# Antibody variants against a Clostridiaceae FeS cluster biogenesis protein

The target is an FeS cluster biogenesis domain-containing protein from Clostridiaceae, and the sequence shown may be one domain of it. The site spans part of a helix, several strands and adjoining loops.

Target sequence: MNITIEDKALSYAREKEGDFVVRTISAPGGCFSMDVREITVEFIKDFKVNEKIFNSYSYKEINVFIEKGLEIKDDEVLIYQKAKLPFIGERFGSKGVSVKYL

Starting antibody Fv: VH: EVQLVQSGAEVKKPGSSVKVSCKASGGTLRGYGFSWVRQAPGQGLEWMGGIKLLLGTINYAQKFQGRVTITADESTSTAYMELSSLRSEDTAVYYCARAVRKSSYSPASWGQGTLVTVSS VL: NFMLTQPHSVSESPGKTVTISCTRSSGSIGDDAVYWYQQRPGSAPTTVIYRTFKRPSGVPDRFSGSIDSSSNSASLTISGLKTEDEADYYCQSSDSSRNVVVFGGGTKLTVL

A model of the two together, with the target as the first chain:
């Protein structure tokens, strides 16, 4: 498994001293439709990892925790920084991670 | 607040082995990376290797590959470094160090050091 | 592996400012975090700068870290120099491609 963190996200993580957490969330799909599972990347200070739920990785001394059961394309994951929004703060995304089909 | 307490000084003969312990108080080993660093008399700091229990990794400096073994006992919160085939140039103070994070080997807290003297 | 090169010794008077350099031989100084350690004679090292710019709790704010991409170096700056600052200083970084730690050769700071 190769983890890479884009330079902007890496600089942020070094400054703010936290972990990247890659996991699924449920988002509404509309009336009478089932929720859609989405991949999120959160930056969390001092994440207390539950090893039953997450696999632990690192890139250049920055922790990356990835929820178990996700599909990883070509054993490669990229963490990157999304555009900054004034009232939301820093946002992050991933490439190479997807929800497994049932 | 963590304290790293190392085993006492040792005098060894060439060709023997030494095993230095490093007990961490105030936390578990699993939450942090640990490094072993040595310093020969009048010399600089030299990284020997480290262990990251949460990540399941152990890494050694190339110079010591094959002679050094780093282990840990989580039940006693103790890390160990064993150096084999000792020579006089292995005379040094051996430090353990805890990193700030589970993914790092970079020292943040240092043990008091263990003098190992190798003499014939 | 890359090397980290420090001056062998530096000296300065009490109350003044000193800067200790740490030059990286290959790759960018910004690729990996830089740490600084103080070692007084007969003592274990202590961390004075971590992650290039940050001070651990208890380290005076007169200690600061910086980098300079043009010279490919990191620096430890000590302002308001005190006689108690007389020590050996080491920079350290990681070689992420090899998962190993690299120390600089150390700098003896004399406060005259």

The site comprises target R14 to K16 in the helix; D19, S56 to S58, I62, N63 and F65 in strands; and E17, G18, V49, E51, K60 and E61 in loops. Binder residues are marked HC (heavy chain) or LC (light chain), and unmarked residues belong to the target. Numbering runs sequentially along each chain and follows no antibody scheme. All structures and binding changes here are computed, with no measurement to confirm them. The starting design is the first running best.

1. What does HC R30Q + LC D32S do, given that HC R30 lies against E51 in a salt bridge and LC D32 only grazes R14 and K60? The pair is predicted to impair binding and is not kept. No reliable pose emerges. Glutamine cannot form the salt bridge, which may contribute, but the two effects cannot be separated.

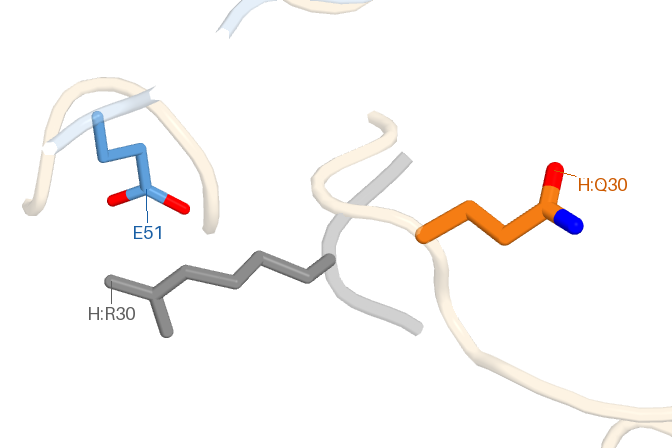
HC R30Q near E51, overlaid on the earlier pose, with the old side chain gray, the new one orange and target residues blue. Throughout, dashed lines are the polar contacts of just the one model drawn; a bond that most other predictions lack is treated as absent in the text.

2. HC L55 rests on S56 and Y57, while HC S103 sits against E61 and hydrogen-bonds to its backbone and to N63. How does HC L55Y + HC S103I fare? It is predicted to impair binding, so the start stays. The new contacts are uncertain, but isoleucine has no hydroxyl for hydrogen bonding, and tyrosine may be too bulky for the leucine's place.

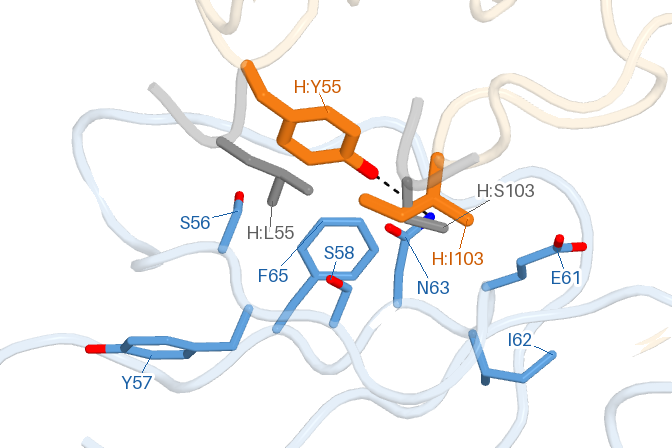
HC L55Y + HC S103I with S56, Y57, E61 and N63.

3. What follows from HC L54Y + LC D32T, where the leucine packs against V49 and E51 and the aspartate skims R14 and K60? Predicted binding is impaired, and the variant is dropped. Its placement is unclear, so crowding by the larger, more rigid tyrosine is only a possibility.

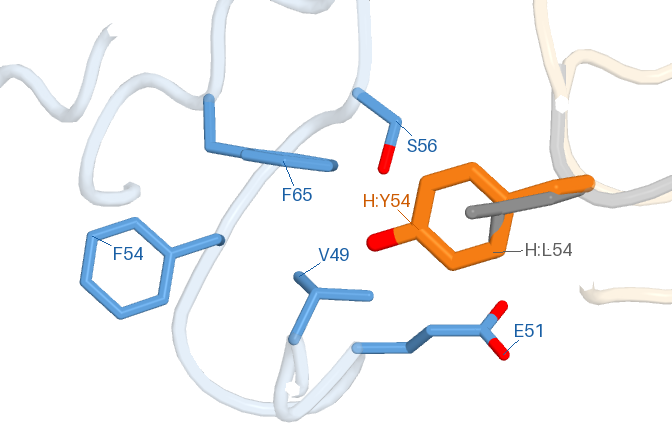
HC L54Y near V49, E51 and F65, overlaid on the earlier pose.

4. HC L55 contacts S56 and Y57, and HC S104 touches and hydrogen-bonds to E61. Does HC L55I + HC S104G help or hurt? The model predicts impaired binding and gives no dependable pose, leaving the running best unchanged. Glycine removes a hydroxyl and may loosen CDR-H3, while isoleucine branches closer to the backbone and may fit differently.

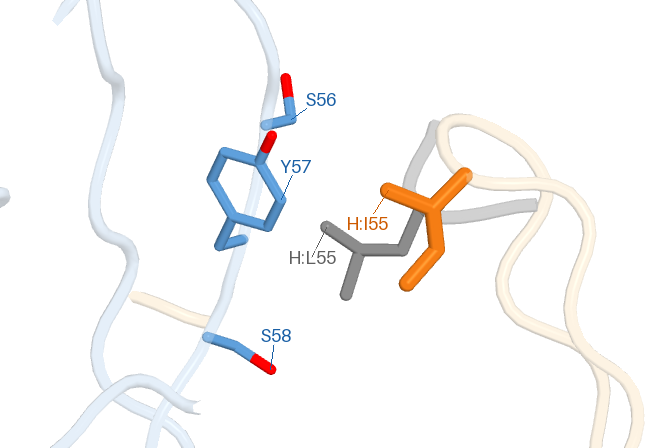
HC L55I near S56, Y57 and S58, overlaid on the earlier pose.

5. What happens when HC R30K + HC L55A changes both the salt-bridge partner of E51 and the leucine on S56 and Y57? This variant is predicted to impair binding and is set aside. Its contacts are unresolved. Lysine keeps the charge but not arginine's geometry, and alanine probably covers less of the strand.

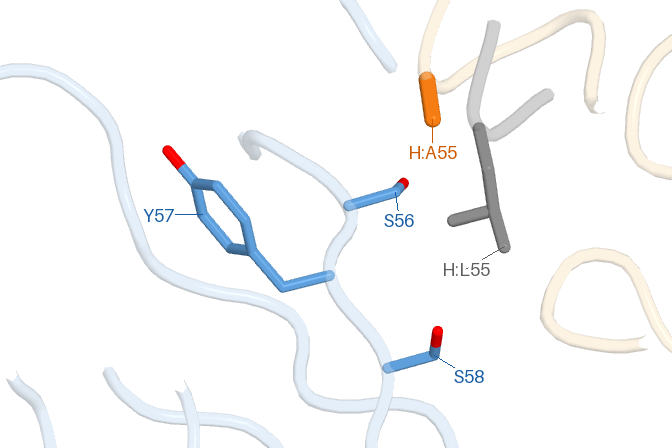
HC L55A with S56, Y57 and S58.

6. LC D32 makes only faint contact with R14 and K60, whereas LC S94 hydrogen-bonds to E61. Where does LC D32E + LC S94R rank? It falls below the running best, with binding predicted to be impaired. Arginine could in principle pair with E61 but may lack room in a serine's place; there is no trustworthy structure to check this against.

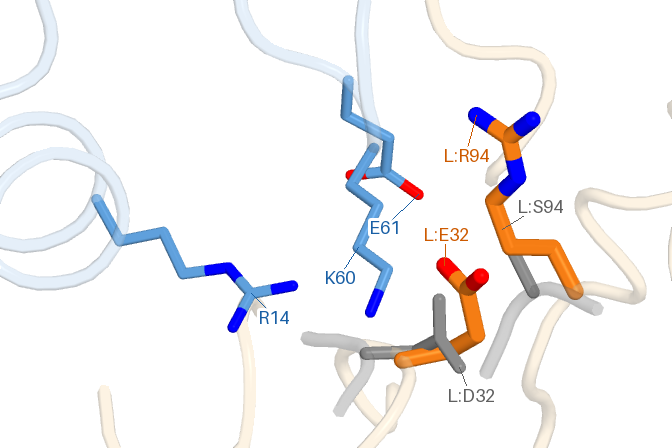
LC D32E + LC S94R with R14, K60 and E61.

7. What about LC D32N + LC S94G, replacing the same marginal aspartate and the same serine bonded to E61? These substitutions are also predicted to impair binding and are not retained. The pose is uncertain, although losing a charge near R14 and K60 or making CDR-L3 more flexible could be responsible.

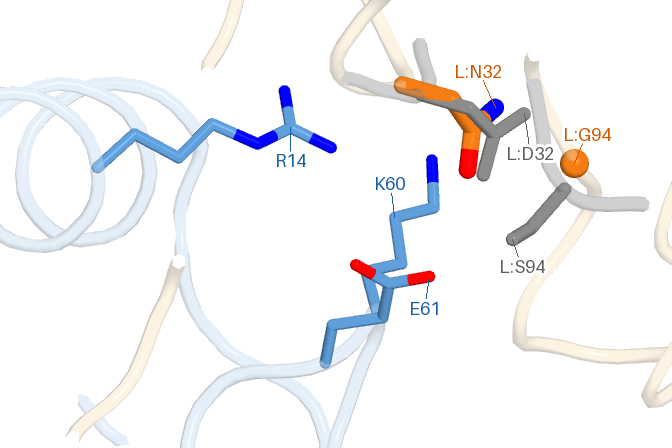
LC D32N + LC S94G near R14, K60 and E61, overlaid on the earlier pose.

8. In CDR-L1, LC D32 brushes R14 and K60, and LC A33 scarcely reaches R14. What does LC D32E + LC A33L do? It is predicted to improve binding greatly and becomes the running best. LC L33 packs against R14 and E61, while LC E32 sits near the like charge of E61. Elsewhere, HC L54 gains contact with F65 and LC R51 bonds to the R14 backbone, but HC S106 and LC S94 lose their hydrogen bonds to E61. Leucine covering the hydrocarbon stems of two charged residues plausibly outweighs these costs, though neither substitution is tested alone.

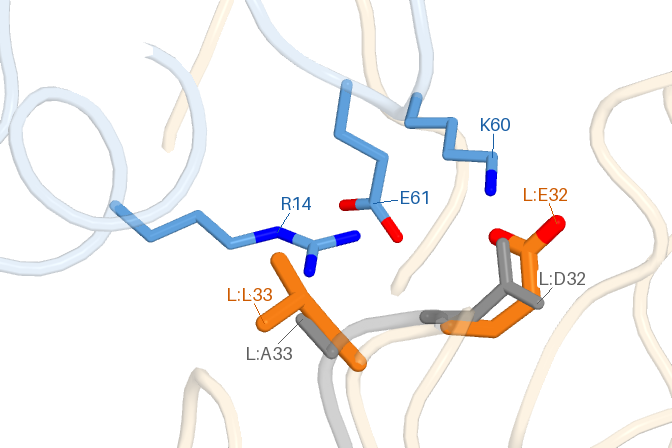
LC D32E + LC A33L with R14, K60 and E61.

9. With LC S94 now only grazing E61 and LC S96 resting on K60, how does LC S94Y + LC S96E compare? The prediction is impaired binding, so neither is kept. LC Y94 hardly engages E61, while LC E96 lies against K60 and bonds to its backbone. HC S106 regains its bond to E61, and HC K102 loses its packing on N63. These contacts do not clearly explain the result.

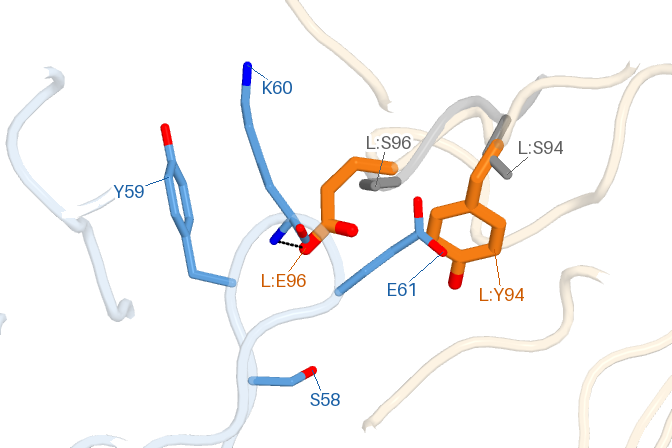
LC S94Y + LC S96E with S58, Y59, K60 and E61.

10. HC R101 lies on G18 and forms a salt bridge with D19, and the LC D31 backbone bonds to R14. What comes of HC R101L + LC D31Y? It is predicted to impair binding severely and is discarded. No reliable complex results. Leucine's inability to pair with D19 is a likely factor, though the tyrosine may also disturb CDR-L1.

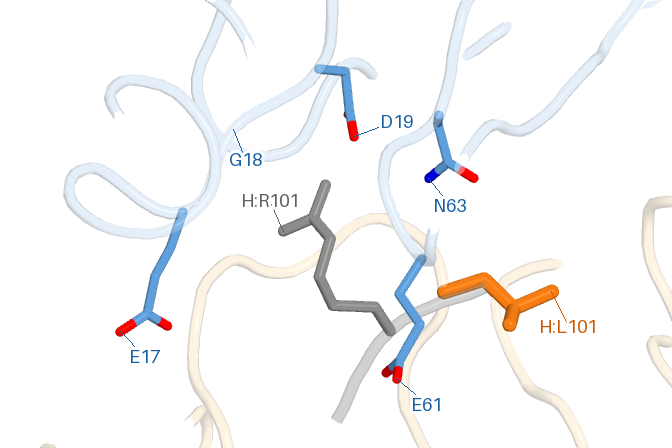
HC R101L near G18, D19 and E61, overlaid on the earlier pose.

11. How does HC R30G + HC S106D fare, when the arginine packs and pairs with E51 and the serine just reaches E61? A large impairment of binding is predicted, and the running best holds. The geometry is unresolved, but glycine gives up the salt bridge and aspartate may be repelled by E61.

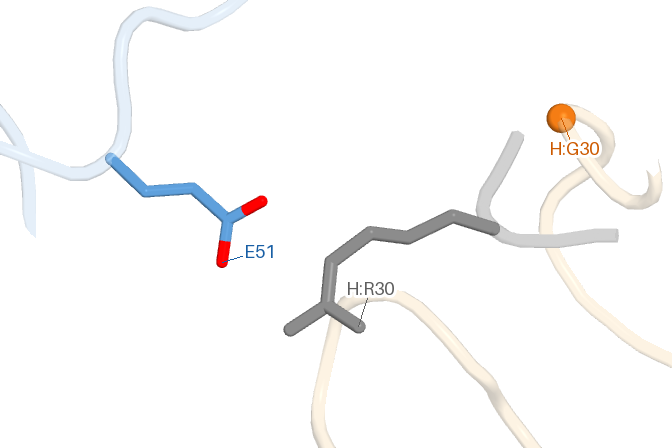
HC R30G near E51, overlaid on the earlier pose.

12. HC S106 lightly touches E61, while LC Y35 both packs against it and hydrogen-bonds to it. What is the effect of HC S106G + LC Y35F? Binding is predicted to be greatly impaired, and the pair is dropped. With no dependable pose, one inference is that removing two hydroxyls leaves the E61 carboxylate short of polar partners.

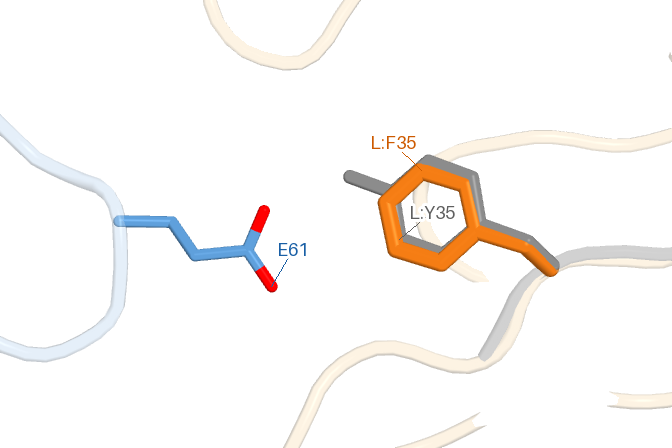
LC Y35F near E61, overlaid on the earlier pose.

13. What if HC R30D + HC S104T replaces the arginine paired with E51 and the serine that touches and bonds to E61? The variant is predicted to impair binding and is not carried forward. HC T104 preserves the serine's contacts, but HC D30 finds no lasting partner. HC K102 stops packing on N63, and LC E32 is no longer close to E61. The charge reversal facing E51 seems the likelier cause.

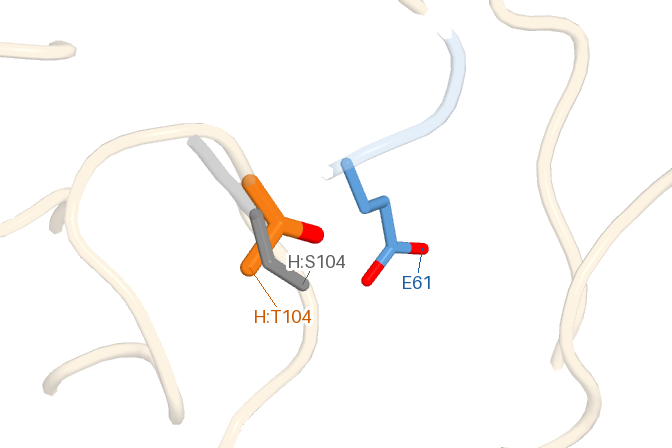
HC S104T with E61.

14. HC K102 forms salt bridges with D19 and D46 and lies against N63 and F65, while LC E32 is near the negative E61. What does HC K102P + LC E32D do? It is predicted to improve binding and takes over as the running best. HC P102 only brushes N63, LC D32 only brushes R14, and HC R30 loses its packing on E51. Lost contacts cannot explain the gain; proline may stiffen CDR-H3 favorably, or the shorter acid may ease repulsion.

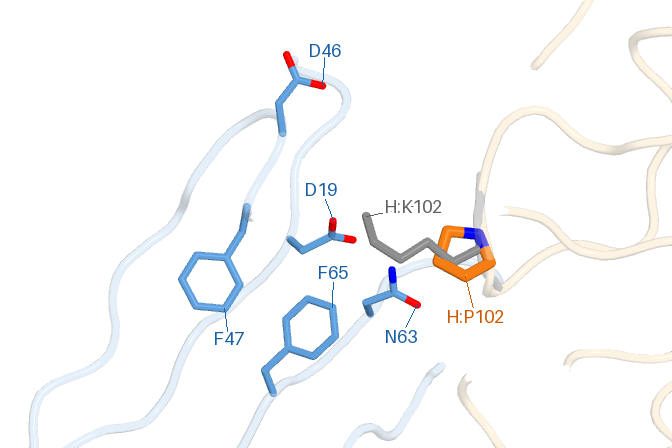
HC K102P with D19, D46, N63 and F65.

15. LC D32 skims R14, and LC R51 rests on E17 while bonding to the backbones of A13 and R14. How does LC D32E + LC R51M fare? Predicted binding improves, and both substitutions are kept. LC M51 packs against R14 and E17, and LC E32 again sits near E61. HC R101 gains a hydrogen bond to the E61 backbone, and LC K54 gains one to the R14 backbone. Methionine may suit this spot by covering side-chain stems without placing a positive charge beside R14, but its contribution is not isolated.

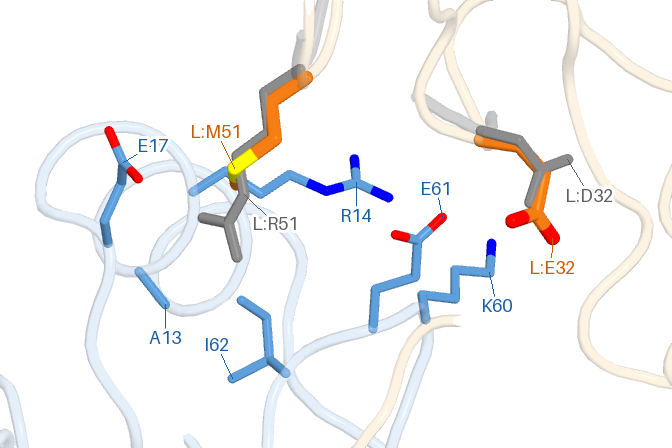
LC D32E + LC R51M with A13, R14, E17 and E61.

Variant 15 is the best overall and is predicted to bind far better than the start, from which it differs by HC K102P + LC D32E + LC A33L + LC R51M.

Final sequence: VH: EVQLVQSGAEVKKPGSSVKVSCKASGGTLRGYGFSWVRQAPGQGLEWMGGIKLLLGTINYAQKFQGRVTITADESTSTAYMELSSLRSEDTAVYYCARAVRPSSYSPASWGQGTLVTVSS VL: NFMLTQPHSVSESPGKTVTISCTRSSGSIGDELVYWYQQRPGSAPTTVIYMTFKRPSGVPDRFSGSIDSSSNSASLTISGLKTEDEADYYCQSSDSSRNVVVFGGGTKLTVL

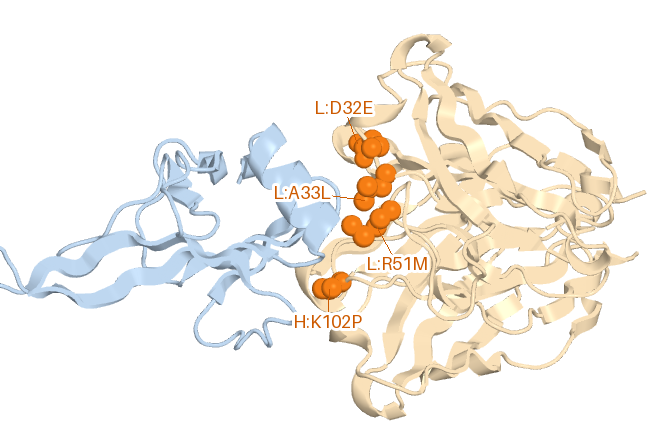
The final complex, with the target pale blue, the binder pale orange and side chains that differ from the start as orange spheres.

Because the substitutions come in pairs, preferences at single positions are inferences. The predictions favor hydroxyl groups around E61, from HC S103, HC S104 and LC Y35. They favor positive partners for the other acids: HC R30 for E51, HC R101 for D19 and, though never varied, LC K54 beside LC Y50 for E17. Nonpolar side chains suit the stems of R14, E17 and E61, as with LC L33 and LC M51, and leucines at HC 54 and HC 55 suit the surface around V49, Y57 and F65. Proline is accommodated at HC 102, and either acid can serve at LC 32. The predictions argue against removing the HC 30 and HC 101 arginines, stripping hydroxyls from around E61, reshaping those two HC leucines, or putting a bulky residue at LC 94.